# Shaping a minibinder against DinB

The starting design is a helical minibinder of 82 residues, set against the damage-inducible protein DinB from Cytophagales. Every structure and effect described here is computed, not measured.

Target sequence: MKEYLLELARYNVWANAKLSAWLSQISVEQWKREFGGSFKSLEATALHIVSAEKIWFERLEGKPQPFLSLTFQGDRDEVLAIWKSASANLERYLVDSSEESLREKFTYRNLKGNEFTDERSKVLAHVFNHSTYHRGQLVNYLREVGFTAIESTDLINFYRLNE

Starting binder: SNEASKEAADEMKRLYEAGDLERLLDLIRQAIRKATNIEYFRKYVDYLYKAGDAVAEAKAKGEDVTEAERKFKELKSMVDDV

The predicted pose of the binder on its target:
């Protein structure tokens, strides 16, 4: 279980780095462009992914902080730097985890204040799946703004690179 | 600071009780953006959901809640996935 989750964490670092490189190449106007109605943009979607990775790591560590997407006032470079750190933290958490600890449950509160008790392994699987879903949205929005230098982020391509 | 955070929470209570939903939601956004303390952050999120309930009640009574509802939906969408 740990080995598989660690592969997914390393994939998450790799895929996020590709997206970050693409997002650094677009204009500020493209970064902030709204799609399909208010409140959806490359900026909002990236910040959501980063915020989710950050809060889940903090919950796993038992040290939750105010939710980043609601408090953040910085620029794109700051978002991308926090994203790199958040992804690396999730990988390091798994490196430092035992198989036994990953099967254990922990208690956390969502932003609404509701309490949940879940297996650490399932929370980690959730965060990697959540980031994959929203990376797909980022790719679509990048194409919408005319950015065409997109490469595949398929998981199988990552595994082939490590052969 | 803790004093500024407490003042914001106290003002949210006053605006909520007064039914001034647009000003309440503006204050919630401002306070959330400055939050460094998780316990006060949670209090502000509590007021966000209270404001949402009040918007829904006002709308059911036929009041014009267009701006309050827009402000609430914006903030709520930022918290719904977590």
């Amino acid at each position: 279980m740990k080995e598989y989750l660690l592969e997914l964490a390393r994939y998450n670092v790799w895929a996020n780095a590709k997206l970050s490189a693409w997002l650094s190449q677009i204009s500020v106007e493209q970064w902030k462009r709204e799609f399909g109605g208010s409140f959806k943009s490359l900026e909002a979607t990236a910040l959501h992914i980063v915020s989710a990775e950050k809060i889940w790591f903090e919950r796993l560590e038992g040290k939750p902080q105010p939710f980043l997407s609601l408090t953040f006032q910085g620029d794109r470079d700051e978002v991308l730097a926090i994203w790199k750190s958040a992804s690396a933290n999730l990988e390091r958490y798994l490196v430092d985890s035992s198989e036994e600890s990953l099967r254990e449950k922990f208690t956390y509160r969502n932003l609404k204040g509701n309490e949940f008790t879940d297996e650490r392994s399932k929370v980690l699987a959730h965060v990697f799946n959540h980031s994959t879903y929203h990376r797909g949205q980022l790719v679509n929005y990048l194409r919408e703004v005319g950015f065409t230098a997109i490469e595949s982020t398929d998981l199988i391509n990552f595994y082939r690179l490590n052969e | 600071s803790n004093e500024a955070s407490k003042e914001a929470a106290d003002e949210m209570k006053r605006l909520y009780e007064a039914g001034d939903l647009e000003r309440l939601l503006d204050l919630i956004r401002q306070a959330i953006r400055k939050a460094t303390n998780i316990e006060y952050f949670r209090k502000y999120v509590d007021y966000l959901y209270k404001a949402g309930d009040a918007v829904a009640e006002a709308k059911a009574k036929g009041e014009d809640v267009t701006e309050a509802e827009r402000k609430f939906k914006e903030l709520k969408s930022m918290v719904d996935d977590v």

The binder's helix 2 lays I32 on target L70 and R33 on target Q73. From helix 3, I38 and F41 cover the target's P64–F67 loop and L70, while R42 lies near target R109 and Y49 rests on target K112. Helix 4 and the tail reach target F39, F67, L70 and L111.

Each design alters the baseline, the best sequence so far. Swaps always name binder residues.

## Design 1: V45Y

V45, in helix 3, only grazes target L111 and K112. With tyrosine here, the prediction is a regression from the baseline.

No reliable bound arrangement emerges, so there are no new contacts to read. The ring may be too large for the space, and valine stays.

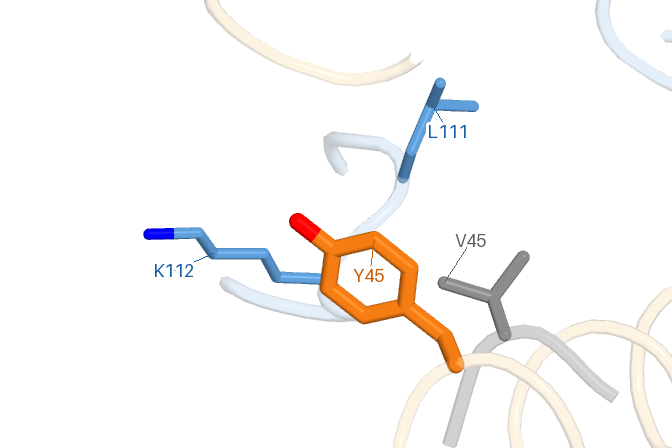
V45Y beside target L111 and K112, with the old side chain gray, the new one orange and target residues blue. Here and below, any dashes link polar atoms that lie close in one sampled model; the text goes by what most predictions agree on, which may be fewer bonds.

## Design 2: R42Y

R42, in helix 3, holds its positive charge close to target R109. The predicted binding call for R42Y is a gain.

The tyrosine lies against target R109, L111 and G113. Binder E39 forms a salt bridge with R109, while binder R33 loses its backbone hydrogen bond to target Q73. Relief of charge repulsion is the likely benefit, and R42Y joins the baseline.

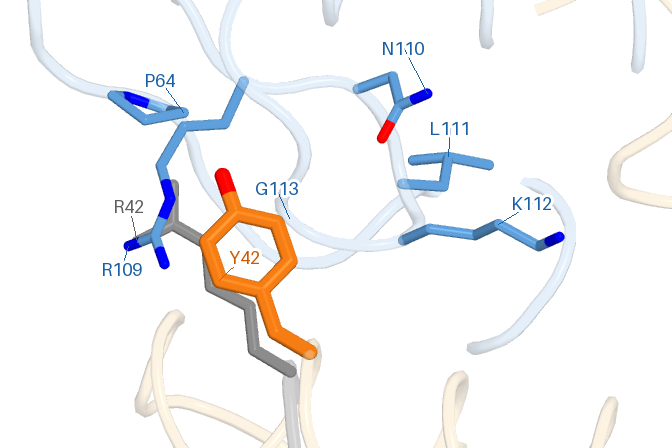
R42Y with target R109, L111 and G113.

## Design 3: I38L and L75A

I38, in helix 3, rests on target Q65 and P66, and L75, in helix 4, brushes target L70. With both swapped, the modelled grip loosens sharply.

The binder has no dependable placement. Leucine may fit the loop poorly, or alanine may leave a cavity, but their effects cannot be separated. Neither is kept.

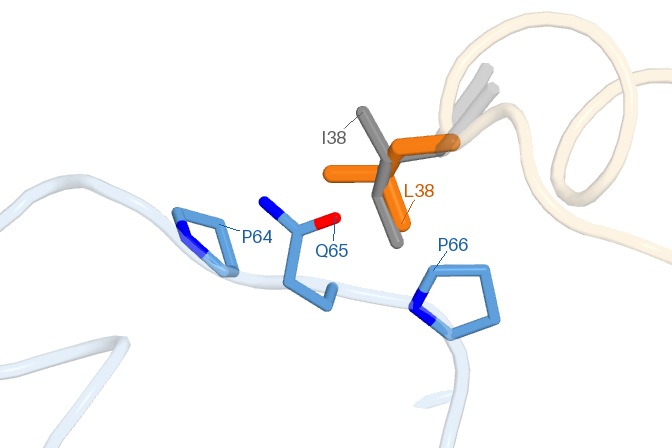
I38L against target P64, Q65 and P66.

## Design 4: R33K

R33, in helix 2, leans on target Q73. Lysine here brings essentially no predicted change from the baseline.

It skims target L70, T71 and Q73. Binder V45 slips off target L111, and binder M78 and D81 lose backbone hydrogen bonds to target S69 and H130, respectively. These contacts appear individually dispensable, and arginine stays.

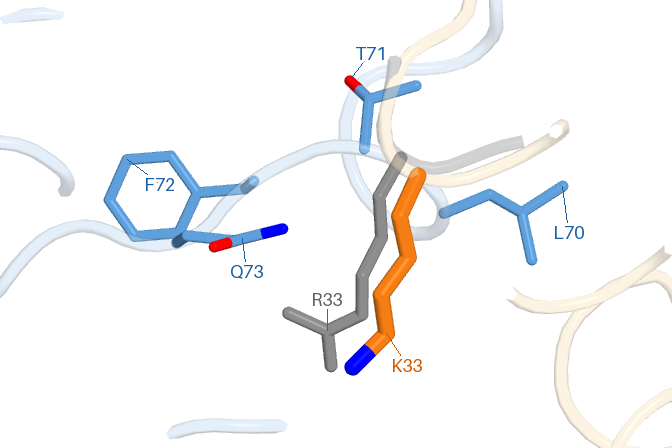
R33K near target L70, T71 and Q73.

## Design 5: Y42T

Y42 covers target R109, L111 and G113. The computed binding call for threonine is about even.

The short side chain just reaches target G113. Binder E39 loses its salt bridge, A35 leaves target P66, and D81 loses its bond to target H130. That so much can go suggests that removing arginine matters more than adding a ring. The baseline keeps tyrosine.

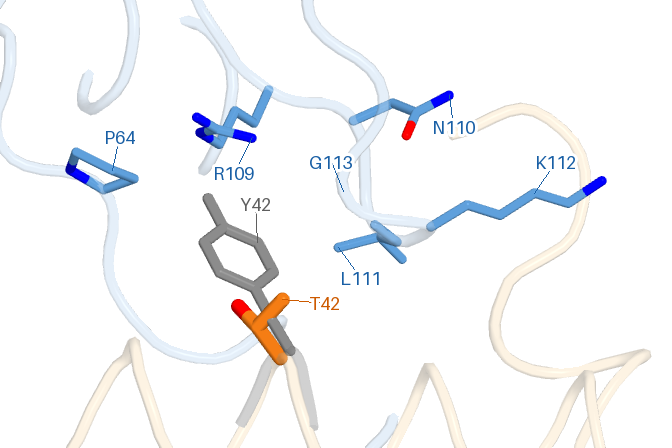
Y42T facing target R109, L111 and G113.

## Design 6: R33F and S77K

R33 lies against target Q73, while S77, in helix 4, has slight contact with target F39. The paired swaps loosen the predicted grip.

No trustworthy complex results. Phenylalanine may suit the polar glutamine poorly, or lysine may crowd F39, but either could be responsible. Both are dropped.

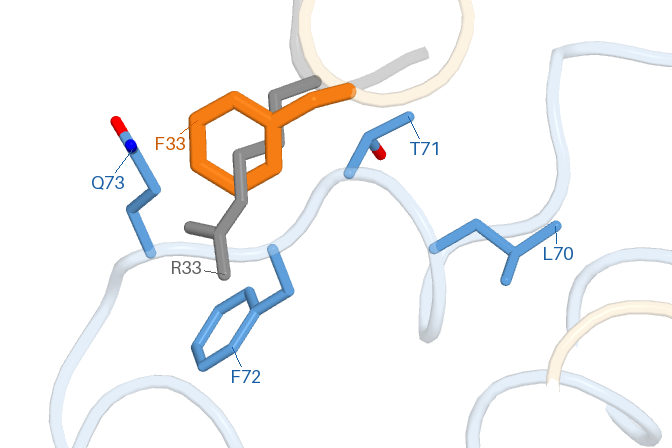
R33F near target L70, T71, F72 and Q73.

## Design 7: V45P

In the current baseline, V45 sits against target L111. Proline gives a large predicted regression.

The binder's position becomes uncertain. Proline lacks the backbone amide hydrogen that a helix needs, so it probably distorts helix 3. Valine remains.

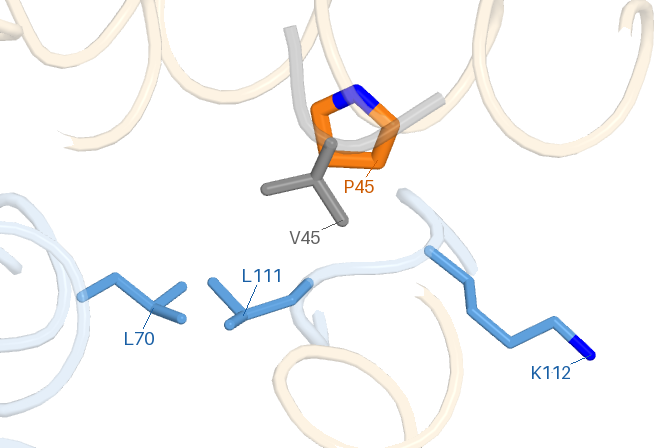
V45P near target L70, L111 and K112.

## Design 8: E74R

E74, in helix 4, has no consistent target contact in this baseline. The predicted binding call for arginine is a gain.

R74 forms a salt bridge with target E34 and lies along target F39, although binder D81 loses its bond to target H130. Removing a negative charge near E34 and covering the aromatic ring could both help. E74R is carried forward.

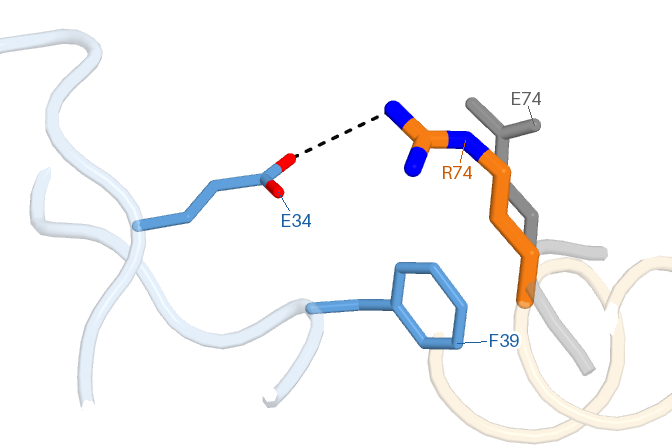
E74R with target E34 and F39.

## Design 9: V45D

The swap replaces V45, still against target L111, with aspartate. The modelled grip becomes much looser.

Again no bound arrangement is credible. A charge pressed against leucine would be costly to strip of water, and aspartate also favors helices poorly. The swap is discarded.

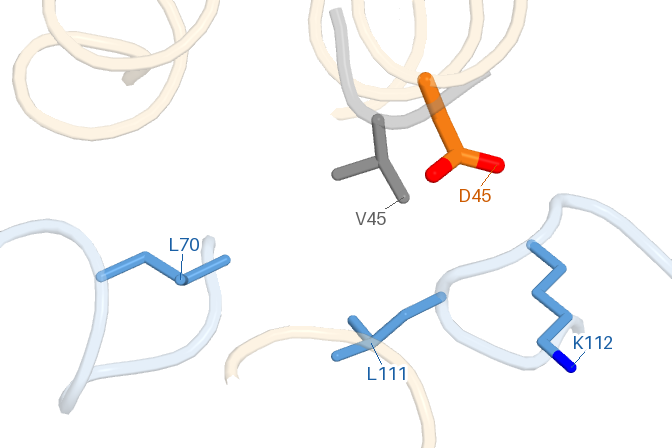
V45D near target L70, L111 and K112.

## Design 10: I32F and K73L

I32, in helix 2, contacts target L70, and K73, in helix 4, grazes target F39. Together the swaps give a large predicted improvement on the baseline.

F32 keeps the contact with L70, and L73 settles onto F39. Both present nonpolar surface to nonpolar target residues, which plausibly explains the gain, though neither is tested alone. Both enter the baseline.

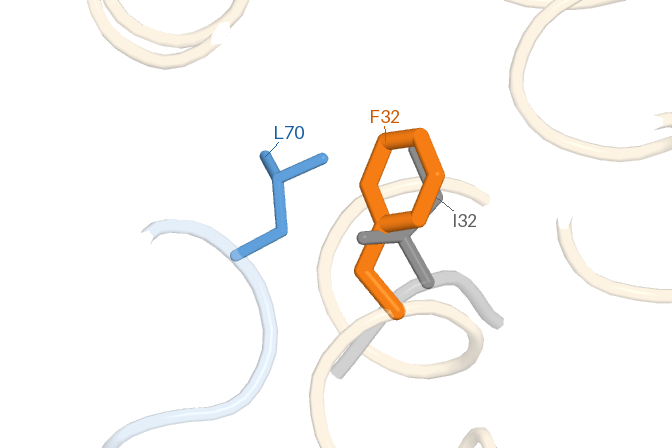
I32F against target L70.

## Design 11: Y49F

Y49, in helix 3, rests on target K112. The computed binding call for phenylalanine is essentially no change.

The ring keeps the same contact, presumably along the lysine's hydrocarbon stem, so the hydroxyl seems to add little. Tyrosine stays.

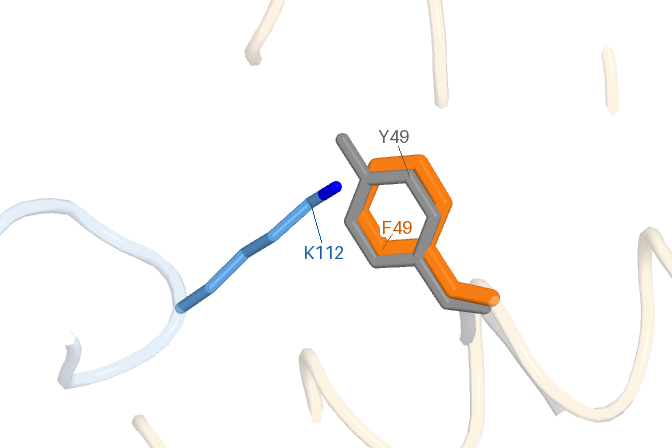
Y49F against target K112.

## Design 12: T36F and M78T

T36, in a loop, brushes target Q65 and P66. M78, in helix 4, contacts target L70 and makes a backbone hydrogen bond with target S69. Swapping both loosens the predicted grip.

F36 remains marginal, and T78 touches S69 and L70 without the hydrogen bond. Binder F41 gains target L111, while binder S77 leaves target F39. Threonine may sit poorly in the helix, but the loss cannot be assigned to one swap. Neither is kept.

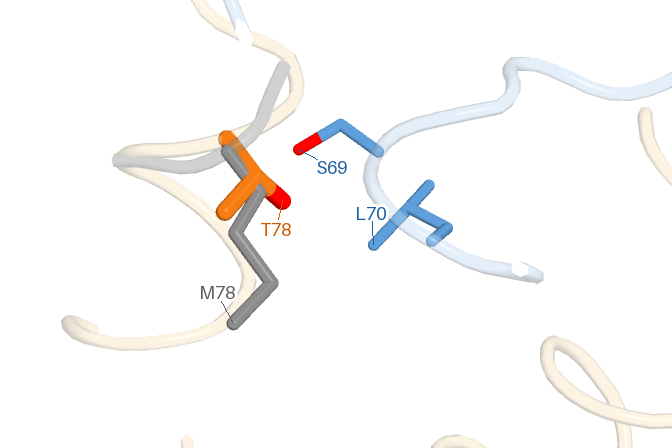
M78T beside target S69 and L70.

## Design 13: Y42F

Y42 again spans target R109, L111 and G113. Phenylalanine is predicted to perform about as well as the baseline.

It keeps those contacts, and binder R33 regains its backbone hydrogen bond to target Q73. Tyrosine, threonine and phenylalanine all lack charge, which is probably what counts beside R109. Tyrosine is retained.

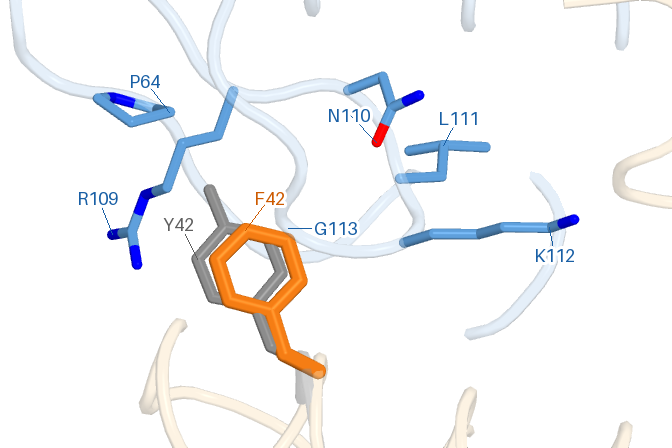
Y42F with target R109, L111 and G113.

## Design 14: A35W

A35, in the loop before helix 3, sits on target P66. The predicted binding call for tryptophan is a loss.

W35 reaches target P66 and T71. Binder F41 gains T71, V79 gains target F67, and R33 bonds to target Q73. However, binder E39 loses its salt bridge, and Y42 leaves target R109 and L111. Design 5 tolerates similar losses, so they are an incomplete explanation; the bulky ring may shift the whole binder. Alanine stays.

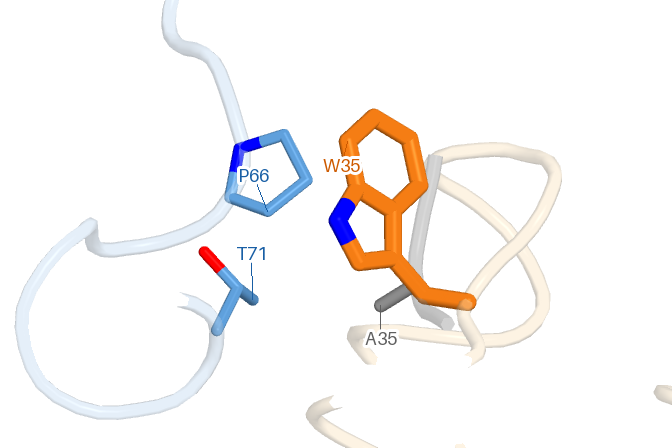
A35W with target P66 and T71.

## Design 15: M78K

M78 lies on target L70, with a backbone hydrogen bond to target S69. Lysine tightens the modelled grip.

K78 preserves both interactions and also rests against S69. Its long stem may stand in for methionine while its charged tip stays in water, though the small change in contacts does not fully explain the gain. M78K joins the baseline.

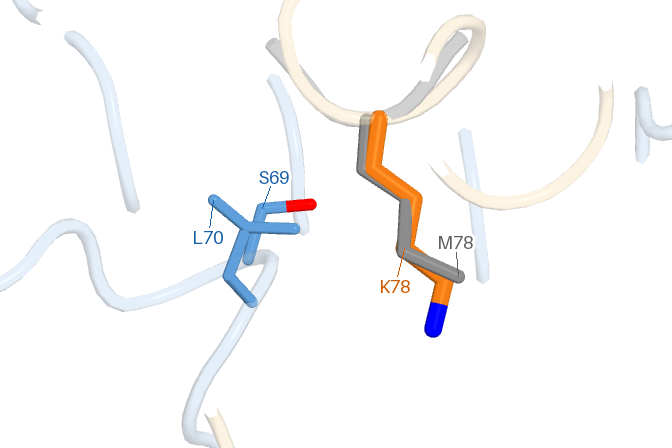
M78K beside target S69 and L70.

## Design 16: R74L

R74 pairs with target E34 and lies on target F39. Leucine leaves predicted binding about level with the baseline.

L74 keeps the F39 contact without the salt bridge. The benefit in design 8 therefore probably comes from covering F39 or removing glutamate, more than from the ion pair. Arginine stays.

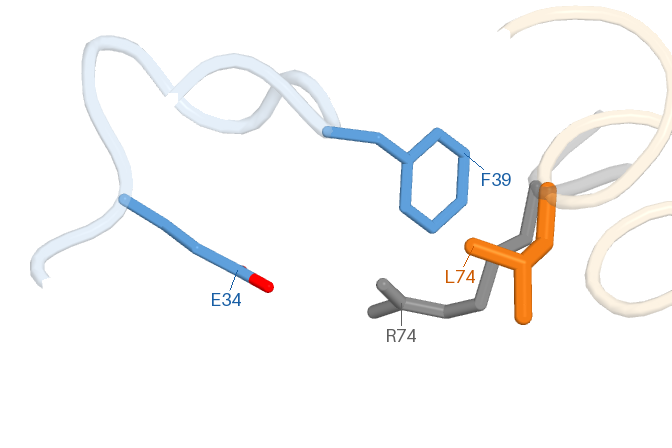
R74L with target E34 and F39.

## The resulting binder

Design 15 is the best overall, carrying I32F, R42Y, K73L, E74R and M78K. Its interface is predicted with confidence, and its computed binding is far better than that of the start.

Final binder: SNEASKEAADEMKRLYEAGDLERLLDLIRQAFRKATNIEYFYKYVDYLYKAGDAVAEAKAKGEDVTEAERKFLRLKSKVDDV

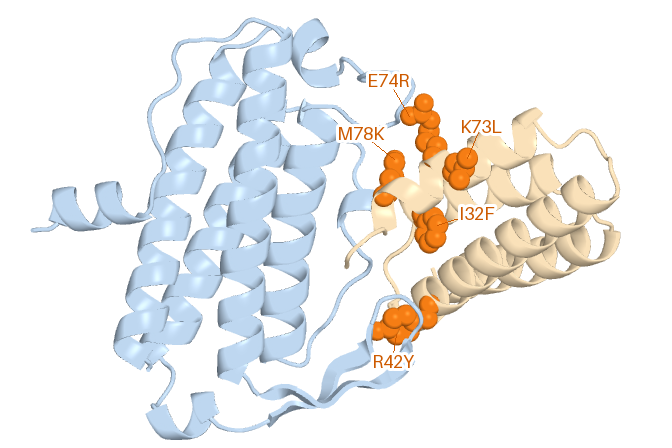
The whole final complex, with the target pale blue, the binder pale orange and side chains that differ from the start as orange spheres.

## What this target favors

The predictions favor nonpolar coverage of target P66, F67, L70 and L111, supplied by binder F32, I38, F41, V79 and V82. Target F39 offers another such patch, met by leucine at binder position 73 and arginine or leucine at 74. F32 and L73 are supported only as a pair.

Elsewhere on the binder, the predictions favor an uncharged residue at 42, beside target R109, and lysine at 78, over target S69 and L70. Either tyrosine or phenylalanine serves at 49, against target K112. Position 45 does best with valine among the residues tried, and position 35 with alanine.

They disfavor arginine at 42, glutamate at 74, tryptophan at 35, and tyrosine, proline or aspartate at 45. The pairs I38L with L75A, R33F with S77K, and T36F with M78T are also disfavored. Overall, well-fitted nonpolar surfaces and the absence of like-charge neighbors appear to matter more than any single salt bridge.